The binder covers a mostly helical face of Ycf3 from Rotaria sp. Silwood2, where aromatic and aliphatic side chains lie among charged ones and a loop borders one end. The binder is a 76-residue minibinder that meets this surface with its second and fourth helices. All structures and binding effects described here come from computation, not from measurement.

Target sequence: MDYYDIGIVYQNLKQYDITLEYFLKSFTIFEKQRPNDHMNIGRLLHSIGKSYRLKGDFFRAELYLITARNVREKDMPKNHTTTSSTYFELASLYYDQHCYLMTLNYAKKST

Starting binder sequence: MSERARRVLREIPRDPDLRSPVIAARWLVRYLEVYDEIRKDREGRESAARGLRRIIRANPAAGRAARRLLRALEAA

Modelled complex:
């Protein structure tokens, strides 16, 4: 069980500060050992952004999720499902902020 | 401001690989890790703003996130 897997357990327990600690540890490992692993870096950025949204920090959530989208879109020819899940999380973020035009835009992209 | 934050501010403008989308994403994450410290210090905000403008010029894919963070620092 790696740091990412531990972070997911704490996210399910709704302990978002601890979740973020483990996700950021995992990110540091990947940037040192596998700096070109776009799939895992995109996944980590997405999960960090989701945790910040669930925690109510919408500023950080948006920045991490936009960055995850950018990384995942460059990887897109293989599997657009991961990019679609980031679009869904962006839609959820803007819904939480009552930004309904942006919500609709990203909800359409997620399909 | 901590030595960690000073190191981030010093090192990012000098990174020759800012054109890589993943490397630019890494530096954005590092700015966000020290964001609360650097936003409270005028020199920290100005130094971070210079680095973010370099990211925007070098890497259009990171430009939207970098511009959002830059606007937040300028409003602080």
């Amino acid at each position: 069980m790696d740091y990412y897997d531990i972070g997911i357990v704490y996210q399910n327990l709704k302990q978002y500060d601890i979740t973020l600690e483990y996700f950021l540890k995992s990110f540091t490992i990947f940037e040192k050992q596998r700096p070109n692993d776009h799939m895992n870096i995109g996944r980590l950025l997405h999960s960090i952004g989701k945790s910040y949204r669930l925690k109510g920090d919408f500023f950080r959530a948006e920045l991490y999720l936009i960055t995850a989208r950018n990384v995942r879109e460059k990887d897109m020819p293989k599997n657009h499902t991961t990019t679609s899940s980031t679009y869904f999380e962006l839609a959820s973020l803007y819904y939480d902020q009552h930004c309904y035009l942006m919500t609709l835009n990203y909800a359409k992209k997620s399909t | 401001m901590s030595e960690r934050a000073r190191r981030v501010l010093r090192e990012i403008p000098r990174d020759p690989d800012l054109r890589s989308p993943v490397i630019a994403a890494r530096w954005l994450v590092r700015y966000l890790e020290v964001y609360d410290e650097i936003r409270k210090d005028r020199e920290g905000r100005e130094s971070a703003a210079r680095g973010l403008r370099r990211i925007i010029r070098a890497n259009p894919a990171a430009g939207r996130a970098a511009r959002r963070l830059l606007r937040a620092l300028e409003a602080a």

Binder helix 2 runs from the target's His38, Ile41 and Lys74, past Phe27 and Glu31, to Tyr64, Arg60 and Phe59. Helix 4 lies along the target stretch from Phe59 to Asn70. Each variant is compared with the parent, meaning the best design so far, and mutations always refer to the binder.

The first variant, V29T, is predicted to hurt binding. Val29 in helix 2 rests against the target's Phe27 and Tyr64, whereas threonine keeps only Phe27. The two side chains are nearly the same size, so the likely cost is the exchange of a methyl group for a hydroxyl between aromatic rings.

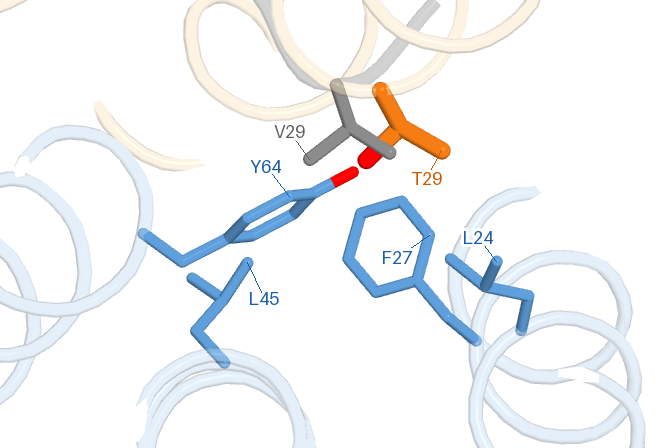
V29T with target Leu24, Phe27, Leu45 and Tyr64; in the close-ups, the old side chain is gray, the new one orange and target residues blue. Each close-up shows one of several predicted models, with close polar atoms joined by dashes; the text follows the consensus of the predictions, so the two can differ.

For L32V/R68Y, the computed outcome relative to the parent is a loss. Val32 keeps the leucine's contacts with target Leu63 and Tyr64 and adds Arg60, including a backbone hydrogen bond. In helix 4, Tyr68 still touches Leu63 and reaches Phe59, but replaces the arginine's salt bridge to target Glu62 with a hydrogen bond. Binder Glu33 also gains contacts. The lost charge pair may outweigh these additions, although the two mutations cannot be separated here.

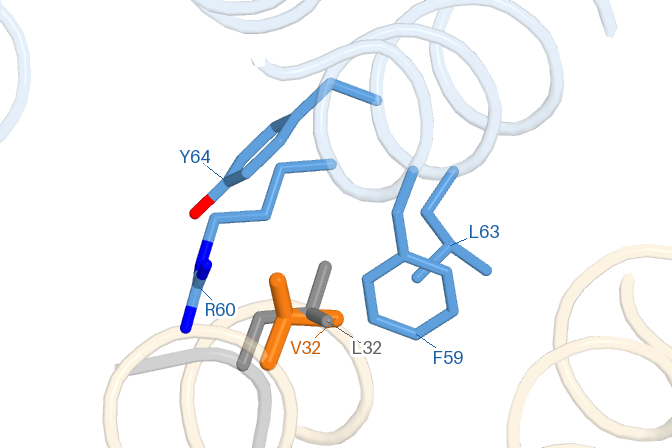
L32V with target Phe59, Arg60, Leu63 and Tyr64.

Variant R30K/R68V is predicted to be strongly affinity-lowering. Arg30 in helix 2 forms a salt bridge with target Glu31, which the shorter lysine hardly reaches. Val68 stays against Leu63 but cannot pair with Glu62. Both binder helices thus lose an ionic link, which plausibly explains the size of the drop without showing which matters more.

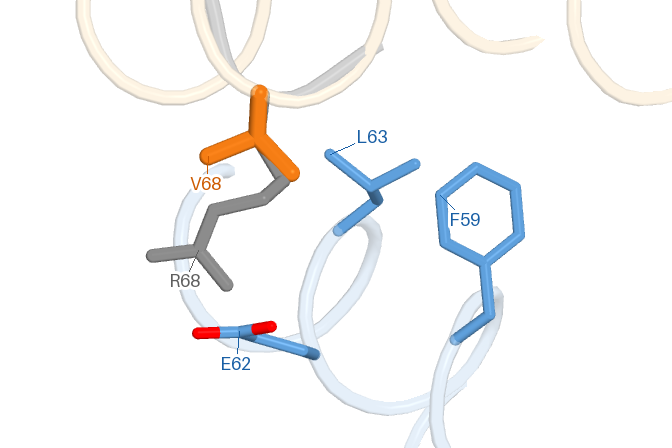
R68V with target Phe59, Glu62 and Leu63.

L69F lowers modelled affinity sharply. Leucine and phenylalanine at this helix 4 position both contact target Phe59 and Leu63, and binder Arg68 even moves into closer contact with Glu62. The contacts do not explain the loss; a rigid, bulkier ring may simply fit poorly in the space that leucine fills.

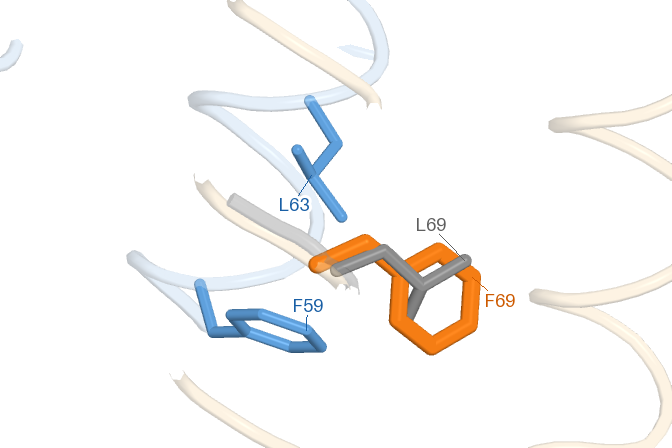
L69F with target Phe59 and Leu63.

For I23E/R26Y, predicted affinity is about level with the parent. Position 23 in helix 2 has no lasting target contact as either residue. Tyr26 gives up the arginine's salt bridge to target Glu31, but still lies against Phe27 and Glu31, extends to Pro35 and Ile41, and hydrogen bonds to the Pro35 backbone. Binder Val22 also picks up Val71. These gains may be offset by the lost salt bridge or by a cost of Glu23.

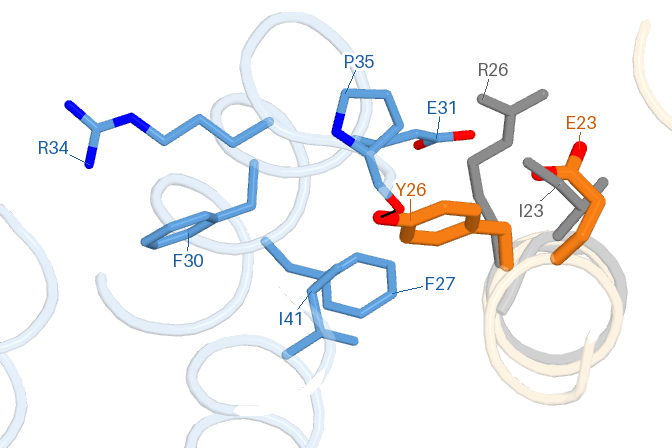
I23E/R26Y with target Phe27, Phe30, Glu31, Arg34, Pro35 and Ile41.

Next is R68H, which is expected to hurt binding badly. Histidine retains target Leu63, but it is shorter than arginine and mostly uncharged, and the salt bridge to Glu62 disappears. Binder Leu69 also loses Phe59, while Arg64 gains Ile66. This mutation isolates position 68, and because all three replacements there lack the bridge and occur in poorer variants, pairing with Glu62 appears important.

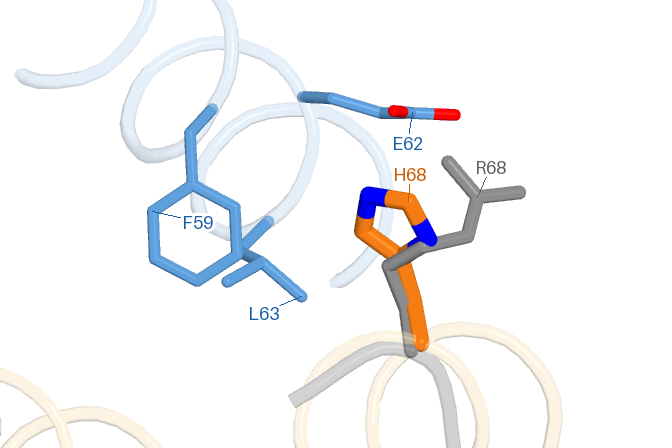
R68H with target Phe59, Glu62 and Leu63.

The computed outcome for R64E, set against the parent, is a gain. Arg64 in helix 4 places a positive charge close to the target's Arg69. Glutamate turns that repulsion into a salt bridge and also lies against Ile66. Relief of the like-charge clash probably contributes, with possible help from the new contacts. R64E is carried forward in the new parent.

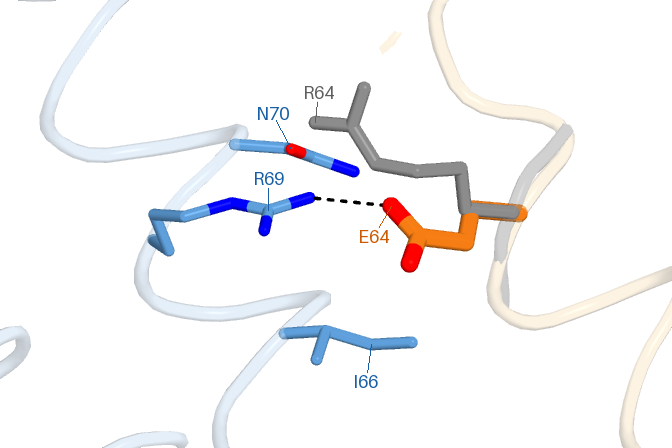
R64E with target Ile66, Arg69 and Asn70.

Variant E33K is classed as affinity-preserving in the prediction. Glu33 in helix 2 only grazes target Leu24, whereas lysine lies against it and hydrogen bonds to Thr28. Such contacts at the margin of the interface may be worth little, since a flexible polar side chain can bond equally well to water. The parent keeps Glu33.

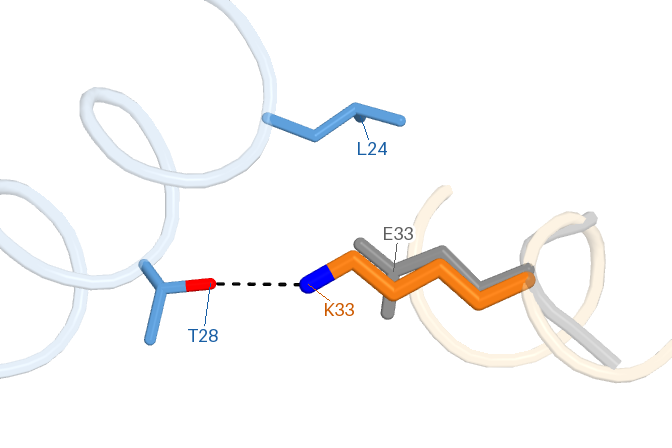
E33K with target Leu24 and Thr28.

P16A/R26Y raises predicted affinity. Position 16 is in a binder loop and makes no steady contact with the target before or after. In this parent, Arg26 touches only target Glu31; tyrosine adds Phe27, Pro35 and Ile41 and a hydrogen bond to the Pro35 backbone. Binder Pro21 also gains Val71.

An aromatic ring with a terminal hydroxyl suits this nonpolar patch beside an exposed loop backbone. However, R26Y gave no net gain alongside I23E in the earlier parent, and Ala16 could act through the binder's own fold, so the credit belongs to the pair. Both mutations join R64E in the parent.

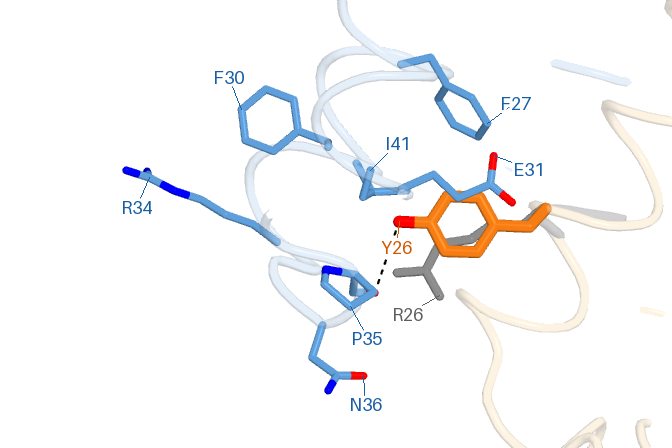
R26Y with target Phe27, Phe30, Glu31, Arg34, Pro35, Asn36 and Ile41.

A62Q registers as flat in computed affinity. Ala62 in helix 4 makes only glancing contact with target Asn70, while Gln62 settles against it with a backbone hydrogen bond. Binder Ala61 already bonds to Asn70, so a further polar contact there may add little. The mutation is not kept.

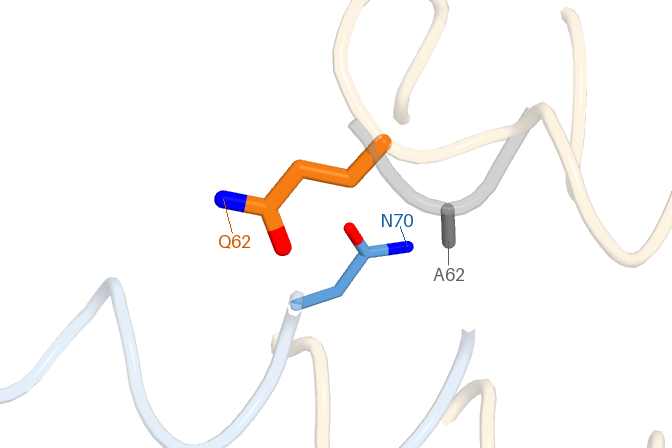
A62Q with target Asn70.

The next variant, A75R, is not expected to change binding appreciably. Position 75 lies at the end of helix 4, and neither alanine nor arginine holds a contact with the target. The added charge presumably finds no partner, and the parent stands.

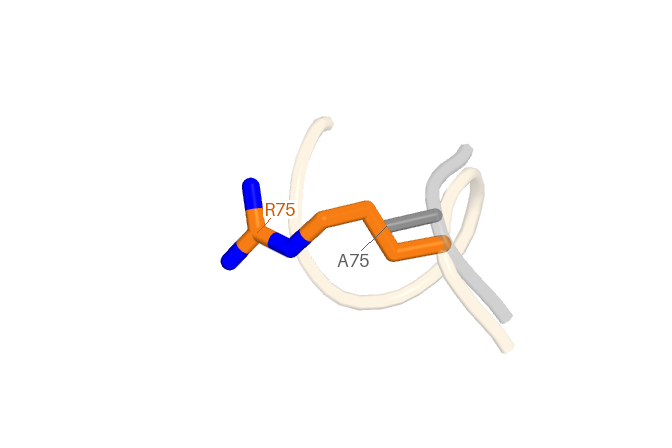
A75R, with no target residue close enough to be drawn.

For E64S/A65P, the modelled outcome against the parent is a wash. Ser64 loses both the salt bridge to target Arg69 and the contact with Ile66. Next to it, Pro65 presses against Ile66 and Thr67, which alanine only brushes. Proline may compensate for the loss, or much of the benefit of R64E may come from removing arginine, which serine also achieves. The parent retains Glu64 and Ala65.

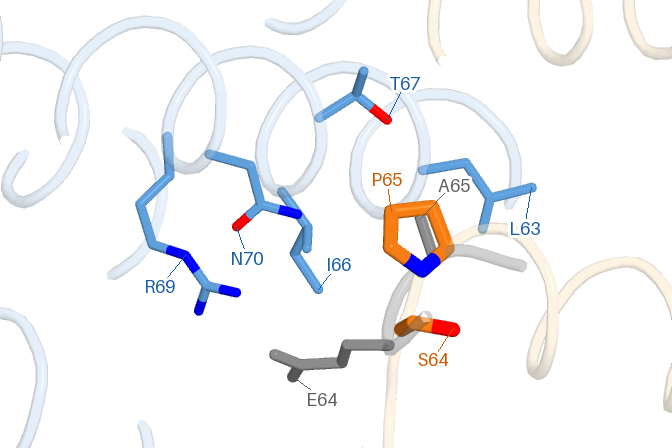
E64S/A65P with target Leu63, Ile66, Thr67, Arg69 and Asn70.

Variant Y26N/L69M is predicted to be affinity-lowering. Asn26 still meets target Phe27 and Glu31, but loses Pro35, Ile41 and the hydrogen bond to the loop. Met69 keeps Leu63 and loses Phe59. Nonpolar contact shrinks at both ends of the interface, and either change could be responsible.

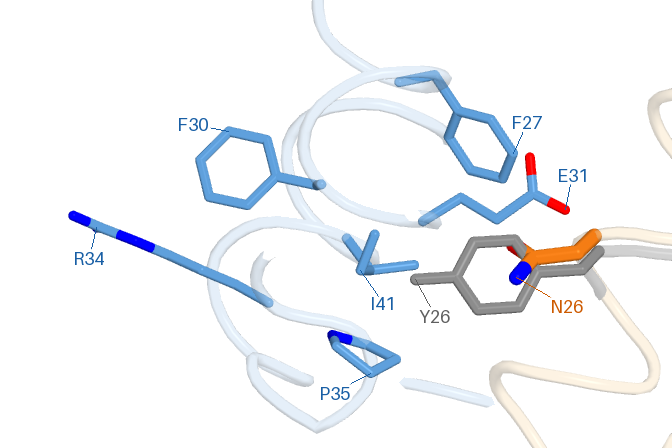
Y26N with target Phe27, Phe30, Glu31, Arg34, Pro35 and Ile41.

S20D/E33R leaves expected affinity essentially unchanged. Ser20, in the loop before helix 2, has no stable target contact, and aspartate merely skims His38. Arg33 behaves as lysine did, lying against target Leu24 and hydrogen bonding to Thr28. This supports the view that position 33 tolerates either charge. Neither mutation is retained.

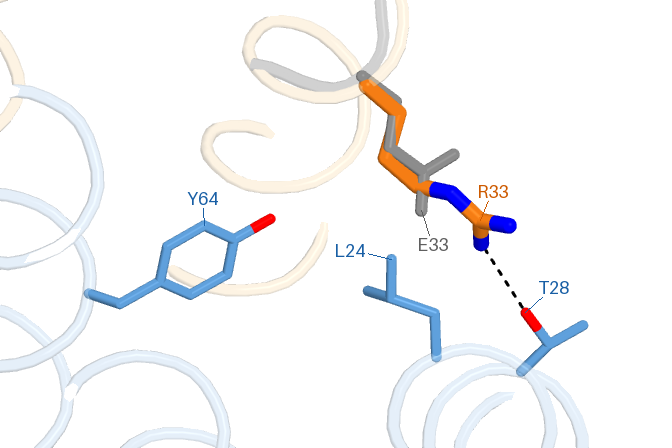
E33R with target Leu24, Thr28 and Tyr64.

A61E also receives a prediction relative to this parent, and it is flat. Glu61 in helix 4 preserves the backbone hydrogen bond to target Asn70 and adds a salt bridge with Lys74. An exposed ion pair may barely repay the cost of shedding water, and the target's nearby Glu73 could oppose the new charge. Ala61 stays.

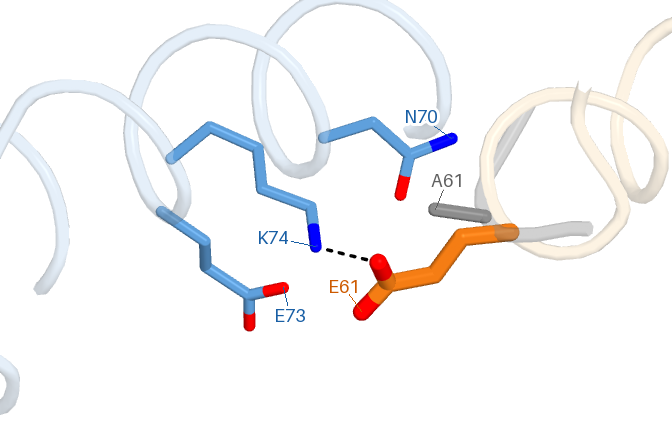
A61E with target Asn70, Glu73 and Lys74.

A25N/E64D is predicted to hurt binding severely. Ala25 in helix 2 sits just within reach of target Leu45, Thr67 and Val71, and asparagine puts a larger, polar group against Leu45. Asp64 keeps the salt bridge to Arg69 but loses Ile66.

The start of helix 2 also rearranges: binder Pro21 loses Val71 and Lys74, Val22 trades His38 for Pro35, Ser20 bonds to the Pro35 backbone, and Tyr26 reaches Thr28. Crowding by Asn25 is a plausible cause, although no variant separates it from Asp64.

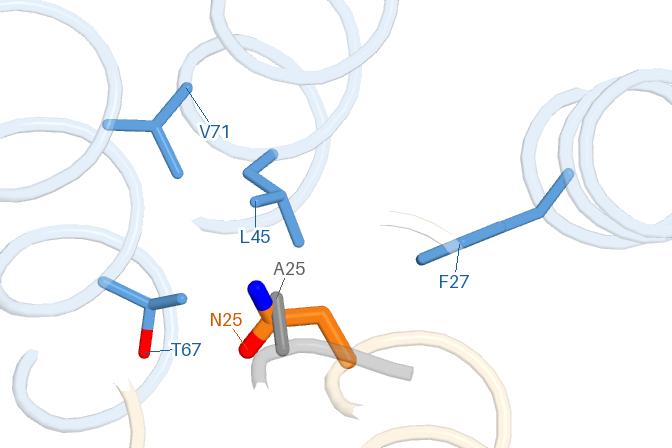
A25N with target Phe27, Leu45, Thr67 and Val71.

With the parent as reference, the computed outcome for V22K is neutral. Val22 nestles among target His38, Ile41 and Val71. Lysine keeps the latter two, contacts Asp37 and Met39 with hydrogen bonds to their backbone, and forms a salt bridge with Asp75. Binder Ser20 and Ile23 gain loop contacts too, but Pro21 loses Val71, and Tyr26 loses Ile41 and its bond to Pro35. One set of interactions appears to replace another, and the mutation is not adopted.

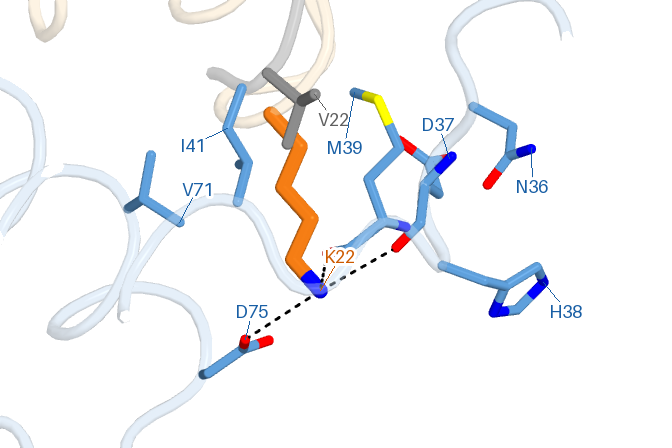
V22K with target Asn36, Asp37, His38, Met39, Ile41, Val71 and Asp75.

Variant V22T is modelled as affinity-preserving. Threonine holds target His38 and Ile41, loses Val71 and hydrogen bonds to the Pro35 backbone, while binder Tyr26 moves its hydrogen bonding to the backbone of Phe30 and Glu31. The same substitution was costly at position 29; here the hydroxyl finds a partner, which may explain the difference. The parent keeps Val22.

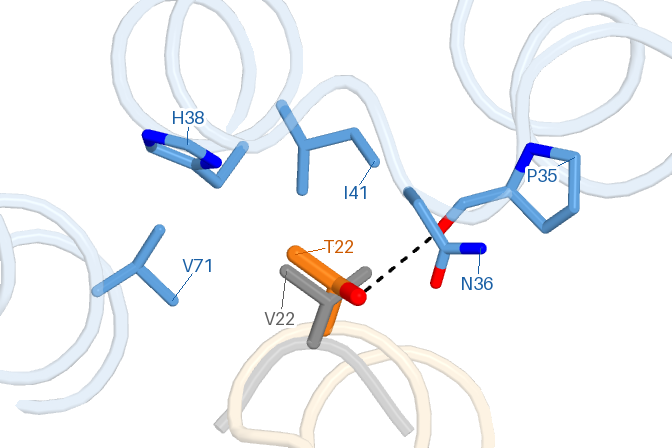
V22T with target Pro35, Asn36, His38, Ile41 and Val71.

Y35N lowers predicted affinity. Tyr35 in helix 2 rests against target Phe59, whereas asparagine makes only marginal contact with Phe59 and Arg60. New contacts from binder Leu32 to Arg60 and from Glu33 to Tyr52 do not make up the difference. A small amide probably cannot replace the ring as cover for Phe59.

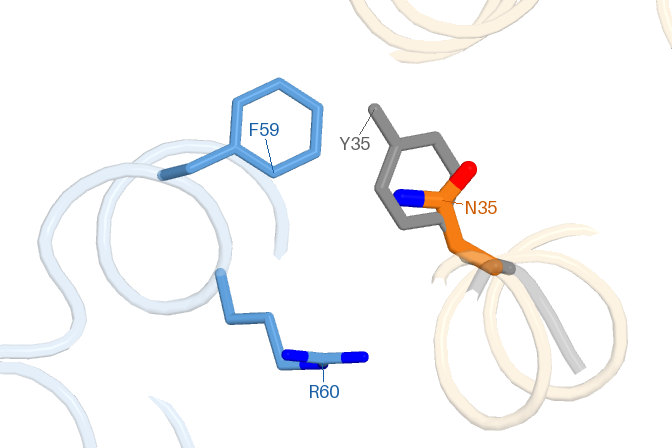
Y35N with target Phe59 and Arg60.

The best design overall is P16A/R26Y/R64E. It is predicted to bind far better than the starting design, and its interface is modelled with confidence.

Final binder sequence: MSERARRVLREIPRDADLRSPVIAAYWLVRYLEVYDEIRKDREGRESAARGLRRIIRANPAAGEAARRLLRALEAA

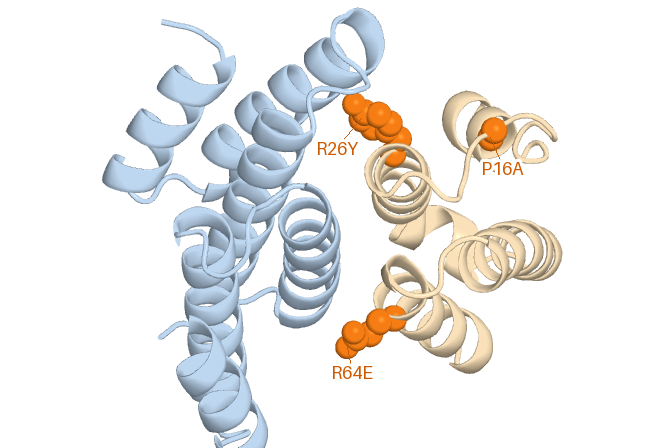
The final complex, with the target in pale blue, the binder in pale orange and the side chains that differ from the start as orange spheres.

The predictions favor a binder that covers the target's nonpolar ridge with closely fitting side chains. These are valine at binder position 29 against target Phe27 and Tyr64, leucine at 69 against Phe59 and Leu63, and tyrosine at 35 against Phe59. Leu32 and Ala72 complete this cover. Tyrosine at 26, reaching target Pro35 and Ile41, and a small residue at 25 are also favored, although that evidence comes from paired mutations.

Around this core, the predictions favor complementary charge. Binder Arg68 facing target Glu62 has the strongest support, and position 64 near target Arg69 does better with glutamate than with arginine. The best design also retains salt bridges from binder Arg30 to Glu31 and from Asp36 to Arg60, the first changed only in a pair and the second untested.

The changes to avoid, by these predictions, are polar replacements at 29 or 35, a bulky ring at 69, loss of arginine at 68, a positive charge at 64 and probably a larger polar residue at 25. Positions 22, 33, 61, 62 and 75 tolerate the substitutions tried, but extra hydrogen bonds and salt bridges at the margins bring no clear computed gain.